Nanobody swaps against a DUF4174 domain protein, worked through round by round

The target is a DUF4174 domain-containing protein from Flavobacteriaceae.

Target sequence: MRQRLLLIIVFLLMNSMLQAQDLKDFRWKNRILLIMEPEGDLTKGKDQIELFSVYEQEMTERDLIIFVYDGKTMRDKTMKKLSSNVQNIPYKNFQGLILIGKDGGVKFKEGFTIDPMLIFEIIDSMPMRQSEIKNTP

Starting nanobody, with residues numbered straight along the chain: QVKLEESGGGLVQAGRSLRLSCAASEHLGVFNIVGWFRQAPGKERESVAVIITGTGSTSYADSVKGRFTISRDNAKKTLYLQMNSLKPEDTAVYYCAAYKFNTDVGDSWGQGTQVTVSS

The two are predicted to dock like this:
Amino acid sequence: MRQRLLLIIVFLLMNSMLQAQDLKDFRWKNRILLIMEPEGDLTKGKDQIELFSVYEQEMTERDLIIFVYDGKTMRDKTMKKLSSNVQNIPYKNFQGLILIGKDGGVKFKEGFTIDPMLIFEIIDSMPMRQSEIKNTP
Amino acid sequence: QVKLEESGGGLVQAGRSLRLSCAASEHLGVFNIVGWFRQAPGKERESVAVIITGTGSTSYADSVKGRFTISRDNAKKTLYLQMNSLKPEDTAVYYCAAYKFNTDVGDSWGQGTQVTVSS
């Protein structure tokens, strides 16, 4: 009986941990491009993601990942649900893009639609990115 | 709150030039990004030209490369857009914008200036 209860508790804890993702989990690992469309339409958000689709190498080189927020749910760029209980969303009613640095700070905020190359040039202007480039073999 | 004021828009024939100005209430070096954006009727607002102030790098939309030049005069707190070889597709409201990293202060935008290019 106790052994079965422990297995159930471990299973519940593992499932809880798999559902609980937050933007802060990416601090010091990734830059985040947060696509905000809180009315849940996602039409402009998907168009913006499509513009980035030809720049996978440039995104990977900069540790840049895309998340999408529809006002309730955080999703990845393939629209897979990541979290339904999202906390600490910056500018929660904003329609557009928010660029978040590895330090968690907002670097750029603008309405749809933005040229991906501008995002990469903004990132490349940052001291942390310039240091990363110097340390690349 | 930073104040931005655009000027220099108007009606112009295709192939001619205009120079837009943006007067800022602050020295432009306090911002990380300064630039020009435009919105044509029925279209989304798009980036036209930006300066990344820390590096001095400029970035242009492909549709304006070689024709438009962004510049600034820090002493006058003024951002410029020189628009040469204007085309009817350049018709839009042009906005000046300035951005500062890591602030909760909203980004700053001017009210816009209309540029209309007739064929």

The structures and the outcomes below all came out of a computer model; nobody measured any of them.

1. Ile33 to Tyr, Ser59 to Asp and Asn102 to Gly, compared with the starting design: predicted far worse, so the start remained the best design so far. In the start, Ile33 (CDR1) sat against the target's Phe108 and Ile122, Ser59 (CDR2) made only slight contact with the target's Glu121, and Asn102 (CDR3) hydrogen-bonded to the target's Lys107 and, backbone to backbone, to its Val106. The model gave no trustworthy placement for the triple variant, so its new contacts can't be read. One likely contributor is that Asp59 would bring a negative charge near Glu121, which is also negative, but the three swaps weren't separated.

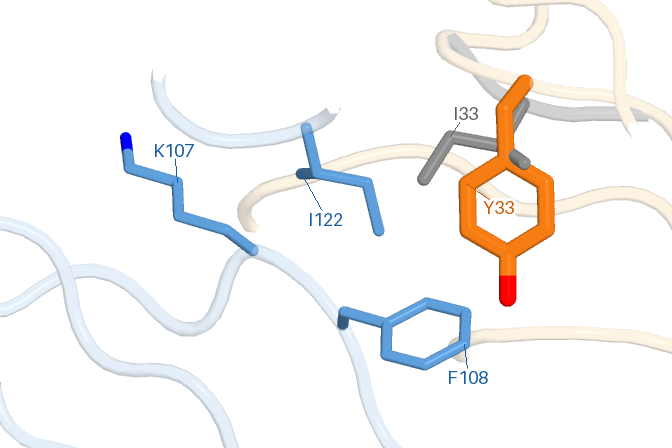
Ile33 to Tyr, laid onto the earlier design's pose, with the old side chain in gray, the new one in orange and the target's Lys107, Phe108 and Ile122 in blue. These views use one predicted model apiece and draw its polar contacts as dashes; some don't hold up in repeat predictions, and the text doesn't count them.

2. For this binder, swapping Thr58 to Leu, Tyr99 to Phe and Val105 to Pro was predicted to help binding by a large margin, and the triple variant became the best design so far. Tyr99 (CDR3) had stacked against the target's Phe108 and hydrogen-bonded to its Glu110; Phe99 kept the first contact and gave up the second. Leu58 (CDR2) touched the target's Glu121 as lightly as Thr58 had, while Pro105 (CDR3) grazed the target's Tyr91, where Val105 had no lasting contact. Elsewhere, the binder's Ile52 now also packed on the target's Ile122, and Asn102 gained a hydrogen bond to its Asp103. Those gains may account for part of the improvement, but nothing here says which swap brought them.

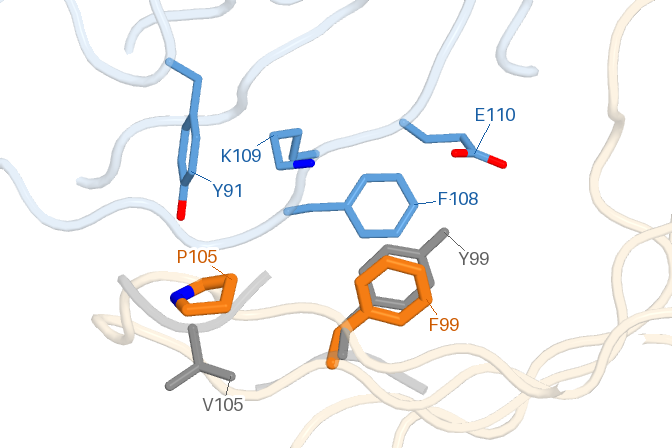
Tyr99 to Phe and Val105 to Pro, with the target's Tyr91, Phe108, Lys109 and Glu110.

3. We then assessed Asn32 to Gly on its own, and the binder was predicted to fall far short of the best design so far, which stayed in place. Asn32 is in CDR1, next to Ile33, and had no steady contact with the target to lose. The variant's pose was too uncertain to interpret. The contacts therefore don't explain the result. Glycine does make a chain more flexible, so a less settled CDR1 is a possible reason, though only a guess.

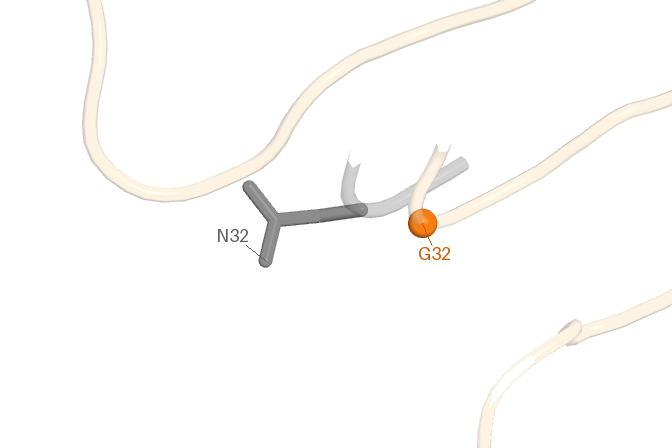
Asn32 to Gly, a position with no target residue close enough to be drawn.

4. Asp107 to Phe, compared with the best design so far: predicted far worse, and not carried forward. Asp107 (CDR3) had formed a salt bridge with the target's Lys109. Phe107 instead packed on the target's Phe108, Glu110 and Leu118, and its backbone hydrogen-bonded to Glu110. The whole pose shifted: the binder's Phe101 picked up the target's Ser125, but Ile33 came away from Phe108, Phe37 from Glu110 and Ile52 from Ile122. The new aromatic contacts apparently didn't make up for the lost charge pair and the disturbed packing.

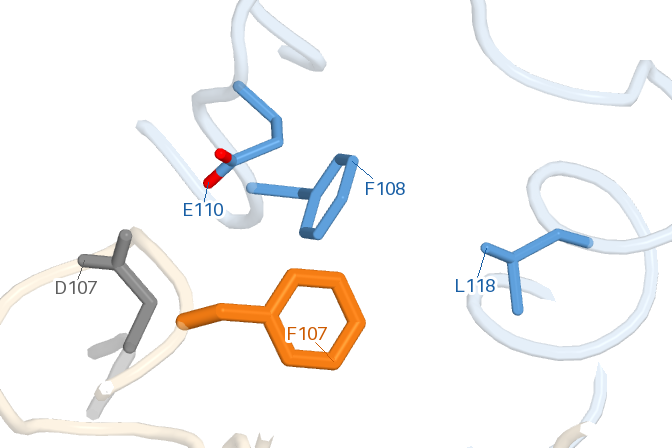
Asp107 to Phe, with the old binder laid onto the new pose and the target's Phe108, Glu110 and Leu118 shown.

5. For this binder, swapping Thr55 to Ser was predicted to hinder binding, by a clear but not drastic amount, so the best design so far was kept. Thr55 (CDR2) packed against the target's Ser125, and Ser55 made only glancing contact there. Serine keeps the hydroxyl but lacks threonine's methyl group, so the likely loss is a small amount of packing surface.

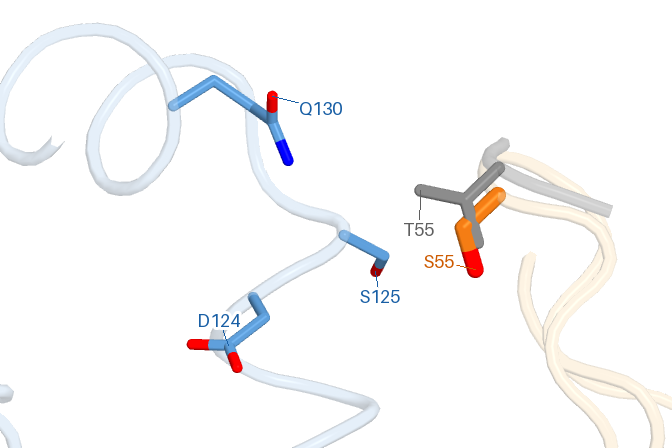
Thr55 to Ser, with the target's Asp124, Ser125 and Gln130.

6. Next we assessed Ile52 to Val, Asn102 to Gly and Pro105 to Leu together; the binder was predicted to do far worse than the best design so far, which didn't change. Ile52 (CDR2) had packed on the target's Glu121 and Ile122. Asn102 had hydrogen-bonded to the target's Asp103 and Lys107, plus the backbone pairing with Val106, and Pro105 had only brushed Tyr91. No reliable pose came back for the variant. Glycine has no side chain with which to replace asparagine's hydrogen bonds, which probably mattered, but the other two swaps could have contributed.

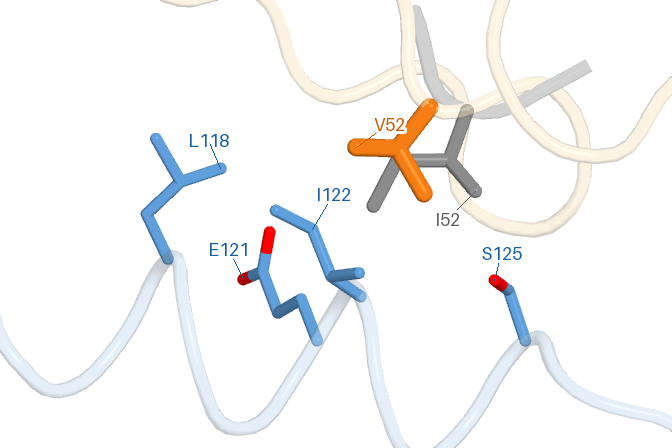
Ile52 to Val, with the target's Leu118, Glu121, Ile122 and Ser125.

7. Ile52 to Tyr, Leu58 to Phe and Gly106 to Ser, compared with the best design so far: predicted far worse, and dropped. Ile52 was the one with substantial contacts, on the target's Glu121 and Ile122; Leu58 just reached Glu121, and Gly106 (CDR3) just reached Tyr91. The model couldn't settle on a placement for the variant. All three new side chains are larger than the ones they replaced, so crowding is a reasonable suspicion, with no way to tell which one was to blame.

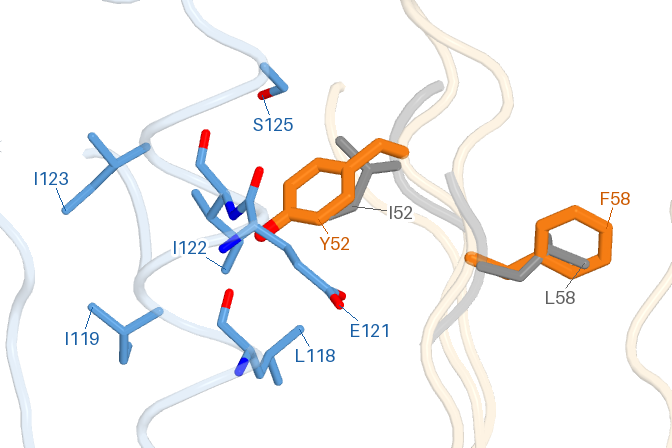
Ile52 to Tyr and Leu58 to Phe, laid onto the earlier design's pose, with target residues including Leu118, Glu121, Ile122 and Ser125.

8. For this binder, swapping Phe99 to Met was predicted to hinder binding, again clearly rather than drastically, and Phe99 stayed. Met99 still packed on the target's Phe108, just as Phe99 had. What disappeared was a neighboring contact, the salt bridge between the binder's Asp107 and the target's Lys109. Methionine is greasy but not aromatic, so it may be a poorer partner for Phe108 even though the contact survives.

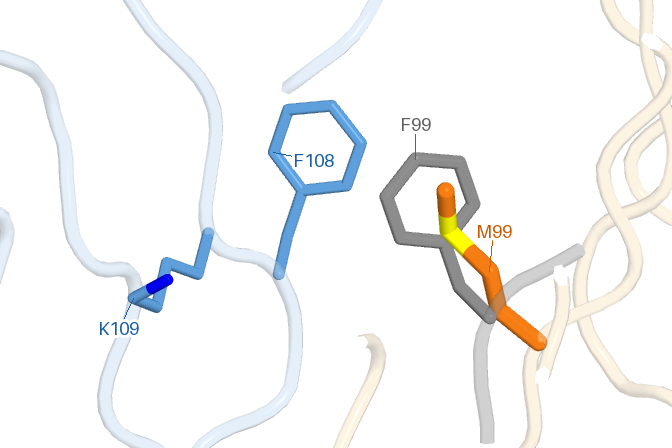
Phe99 to Met, with the target's Phe108 and Lys109.

9. We assessed Thr55 to Ile, Phe101 to Ile and Thr103 to Val as a set, and the binder was predicted to fall far below the best design so far, which held its place. Phe101 (CDR3) had packed on the target's Lys107, Ile122 and Met126, and Thr55 on its Ser125, while Thr103 (CDR3) was only marginally in touch with Tyr91 and Val106. The variant's pose was not dependable. Losing the broad aromatic ring at 101 is a plausible cause, but the set doesn't isolate it.

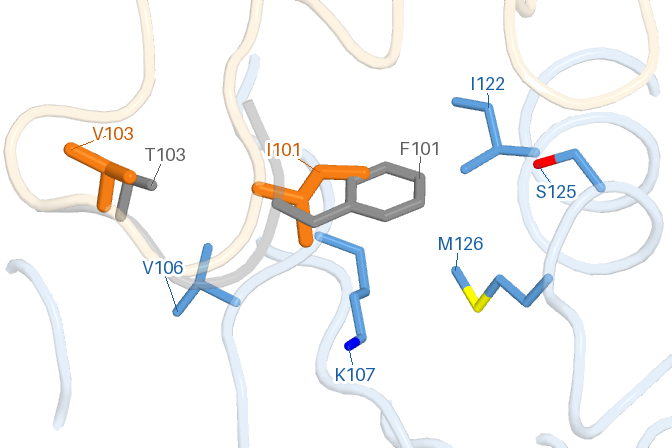
Phe101 to Ile and Thr103 to Val, laid onto the earlier design's pose, with the target's Val106, Lys107, Ile122, Ser125 and Met126.

10. Asp104 to Pro, compared with the best design so far: predicted far worse, so Asp104 was retained. This CDR3 residue had both hydrogen-bonded to and packed against the target's Tyr91. The model offered no firm pose for Pro104. Proline's side chain can't form a hydrogen bond, so losing that link to Tyr91 probably explains at least some of the drop.

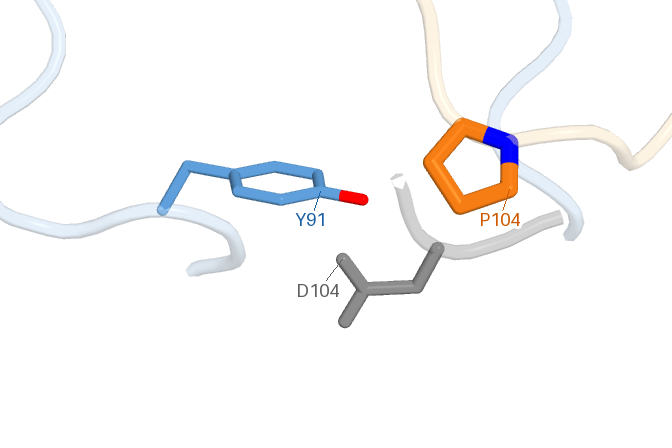
Asp104 to Pro, with the target's Tyr91.

11. For this binder, swapping Ser59 to Asn was predicted to help binding by a clear margin, and the variant became the best design so far. Ser59 had been hydrogen-bonding to the target's Glu121. Asn59 kept that bond, added another to the target's Asp115 and packed on its Leu118. Asparagine is longer than serine, polar and uncharged, which probably lets it reach more of the target without bringing a negative charge up to two acidic residues.

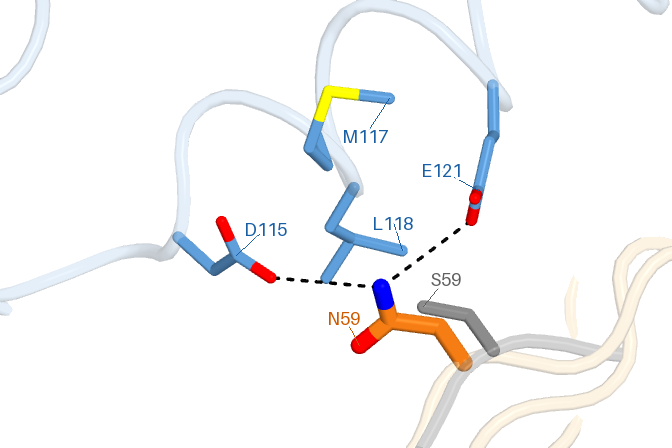
Ser59 to Asn, with the target's Asp115, Met117, Leu118 and Glu121.

12. With Asn59 in place, we assessed Asp107 to Phe again, and the binder was predicted to do far worse than the best design so far, which was left alone. The salt bridge to the target's Lys109 was lost once more, and Phe107 packed only on Phe108. The pose moved here too, with Ile33 losing Phe108, Phe37 losing Glu110 and Val50 losing Leu118. As before, an uncharged ring seems a poor exchange for a negative charge facing a lysine.

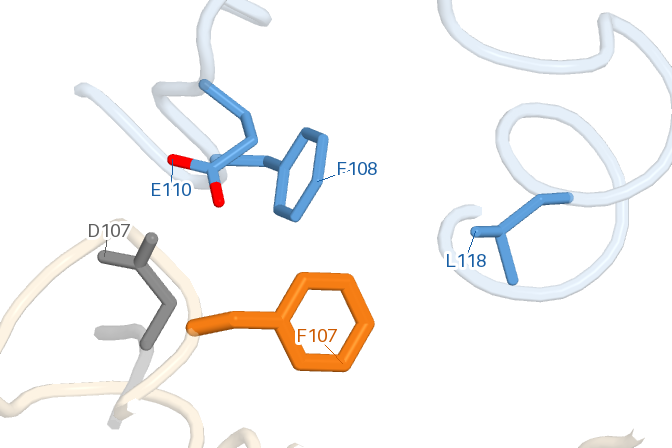
Asp107 to Phe on the Asn59 background, with the old binder laid onto the new pose and the target's Phe108, Glu110 and Leu118 shown.

13. Ile52 to Ala, Thr55 to Asp and Phe101 to Leu, compared with the best design so far: predicted far worse, and not kept. Ile52 and Phe101 both packed on the target's Ile122, with Ile52 also on Glu121 and Phe101 also on Lys107 and Met126; Thr55 sat on Ser125. The variant had no pose worth reading. Ala52 and Leu101 are both smaller than what they replaced, so thinner packing around Ile122 is the likeliest reason, though Asp55 may have added to it.

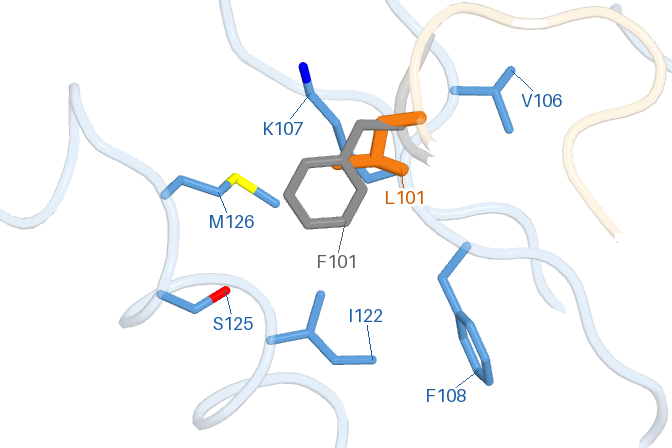
Phe101 to Leu, laid onto the earlier design's pose, with target residues including Lys107, Phe108, Ile122 and Met126.

14. For this binder, swapping Val50 to Ile, Leu58 to Phe and Asp107 to Val was predicted to hinder binding severely, and the best design so far stood. Val50 (CDR2) had packed on the target's Leu118, Leu58 had lightly touched Glu121, and Asp107 had held its salt bridge with Lys109. The modelled pose was too unsure to show what replaced them. Valine carries no charge, so it can't pair with Lys109, which probably hurt; the shares of the other two swaps are unknown.

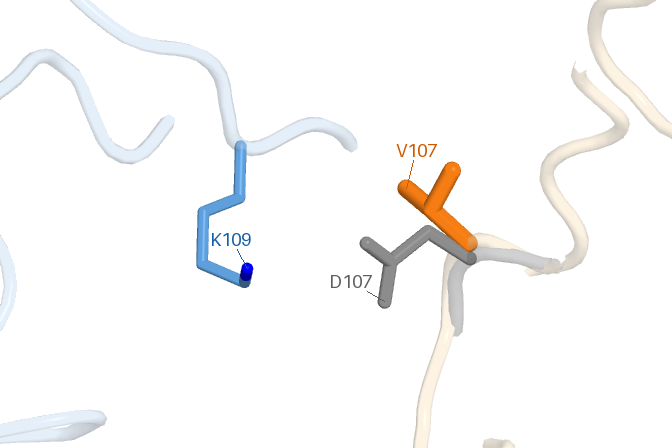
Asp107 to Val, laid onto the earlier design's pose, with the target's Lys109.

15. We assessed Ile33 to Val, Asn102 to Gly and Gly106 to Tyr together, and the binder was predicted to perform far worse than the best design so far, which was unchanged. Ile33 had packed on the target's Phe108 and Ile122, Asn102 had its hydrogen bonds to Asp103 and Lys107 and its backbone pairing with Val106, and Gly106 had skimmed Tyr91. Again there was no pose to rely on. The lost asparagine side chain is a likely factor, but it was never tested by itself.

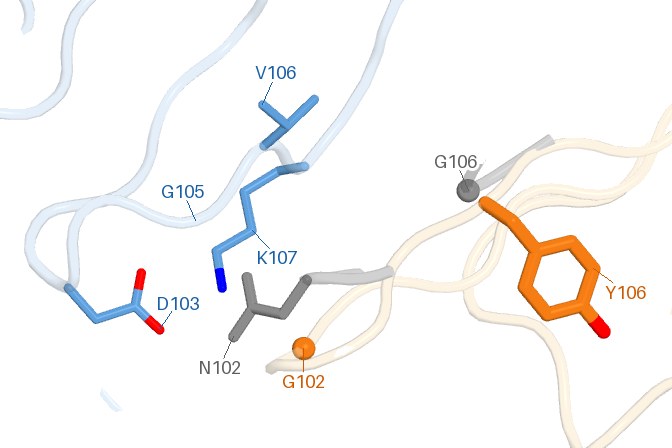
Asn102 to Gly and Gly106 to Tyr, with the target's Asp103, Gly105, Val106 and Lys107.

The overall best was the design from round 11, which carries Thr58 to Leu, Ser59 to Asn, Tyr99 to Phe and Val105 to Pro, and is predicted to bind far better than the start.

Final sequence: QVKLEESGGGLVQAGRSLRLSCAASEHLGVFNIVGWFRQAPGKERESVAVIITGTGSLNYADSVKGRFTISRDNAKKTLYLQMNSLKPEDTAVYYCAAFKFNTDPGDSWGQGTQVTVSS

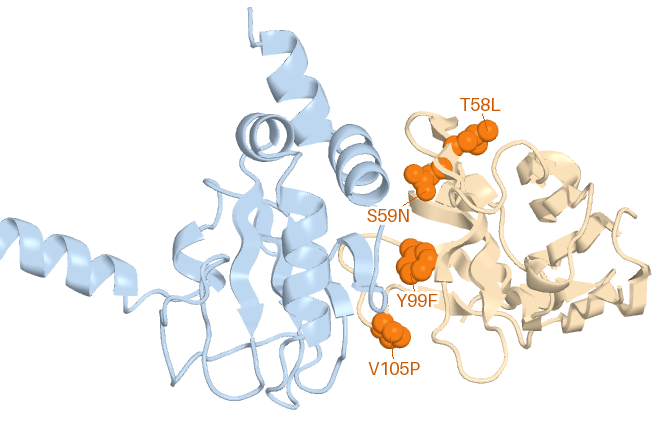
The whole final complex, with the target in pale blue, the binder in pale orange and the side chains that differ from the start as orange spheres.

So what does this target want from a binder? The predictions favor a greasy center with polar and charged contacts around it. For the center, they favor keeping Ile33, Ile52 and Phe101 against the target's Phe108 and Ile122. Every set that changed one of these did far worse, though none was changed alone. At 99, Phe was preferred to Met in a direct comparison; Phe over Tyr is less certain, because that swap arrived with two others.

Around the center, the clearest advice is to keep Asp107 opposite the target's Lys109: Phe failed there twice as a single swap, and Val failed as part of a set. Asp104 is worth keeping for the target's Tyr91, at least over Pro. At 59, a neutral polar side chain long enough to reach Asp115 and Glu121 is favored; Asn beat Ser directly, and Asp appeared only in a set that did badly. Asn102 looks valuable for its hydrogen bonds, but Gly was only ever tried there alongside other swaps. At 55, Thr is favored over Ser.

What to avoid, on these predictions, is trading the Lys109 charge pair for greasy surface, adding negative charge near Glu121, or putting Gly at 32, even though that residue doesn't steadily touch the target. Leu58 and Pro105 came in with a successful set, so they're reasonable to keep, but their individual worth is still open.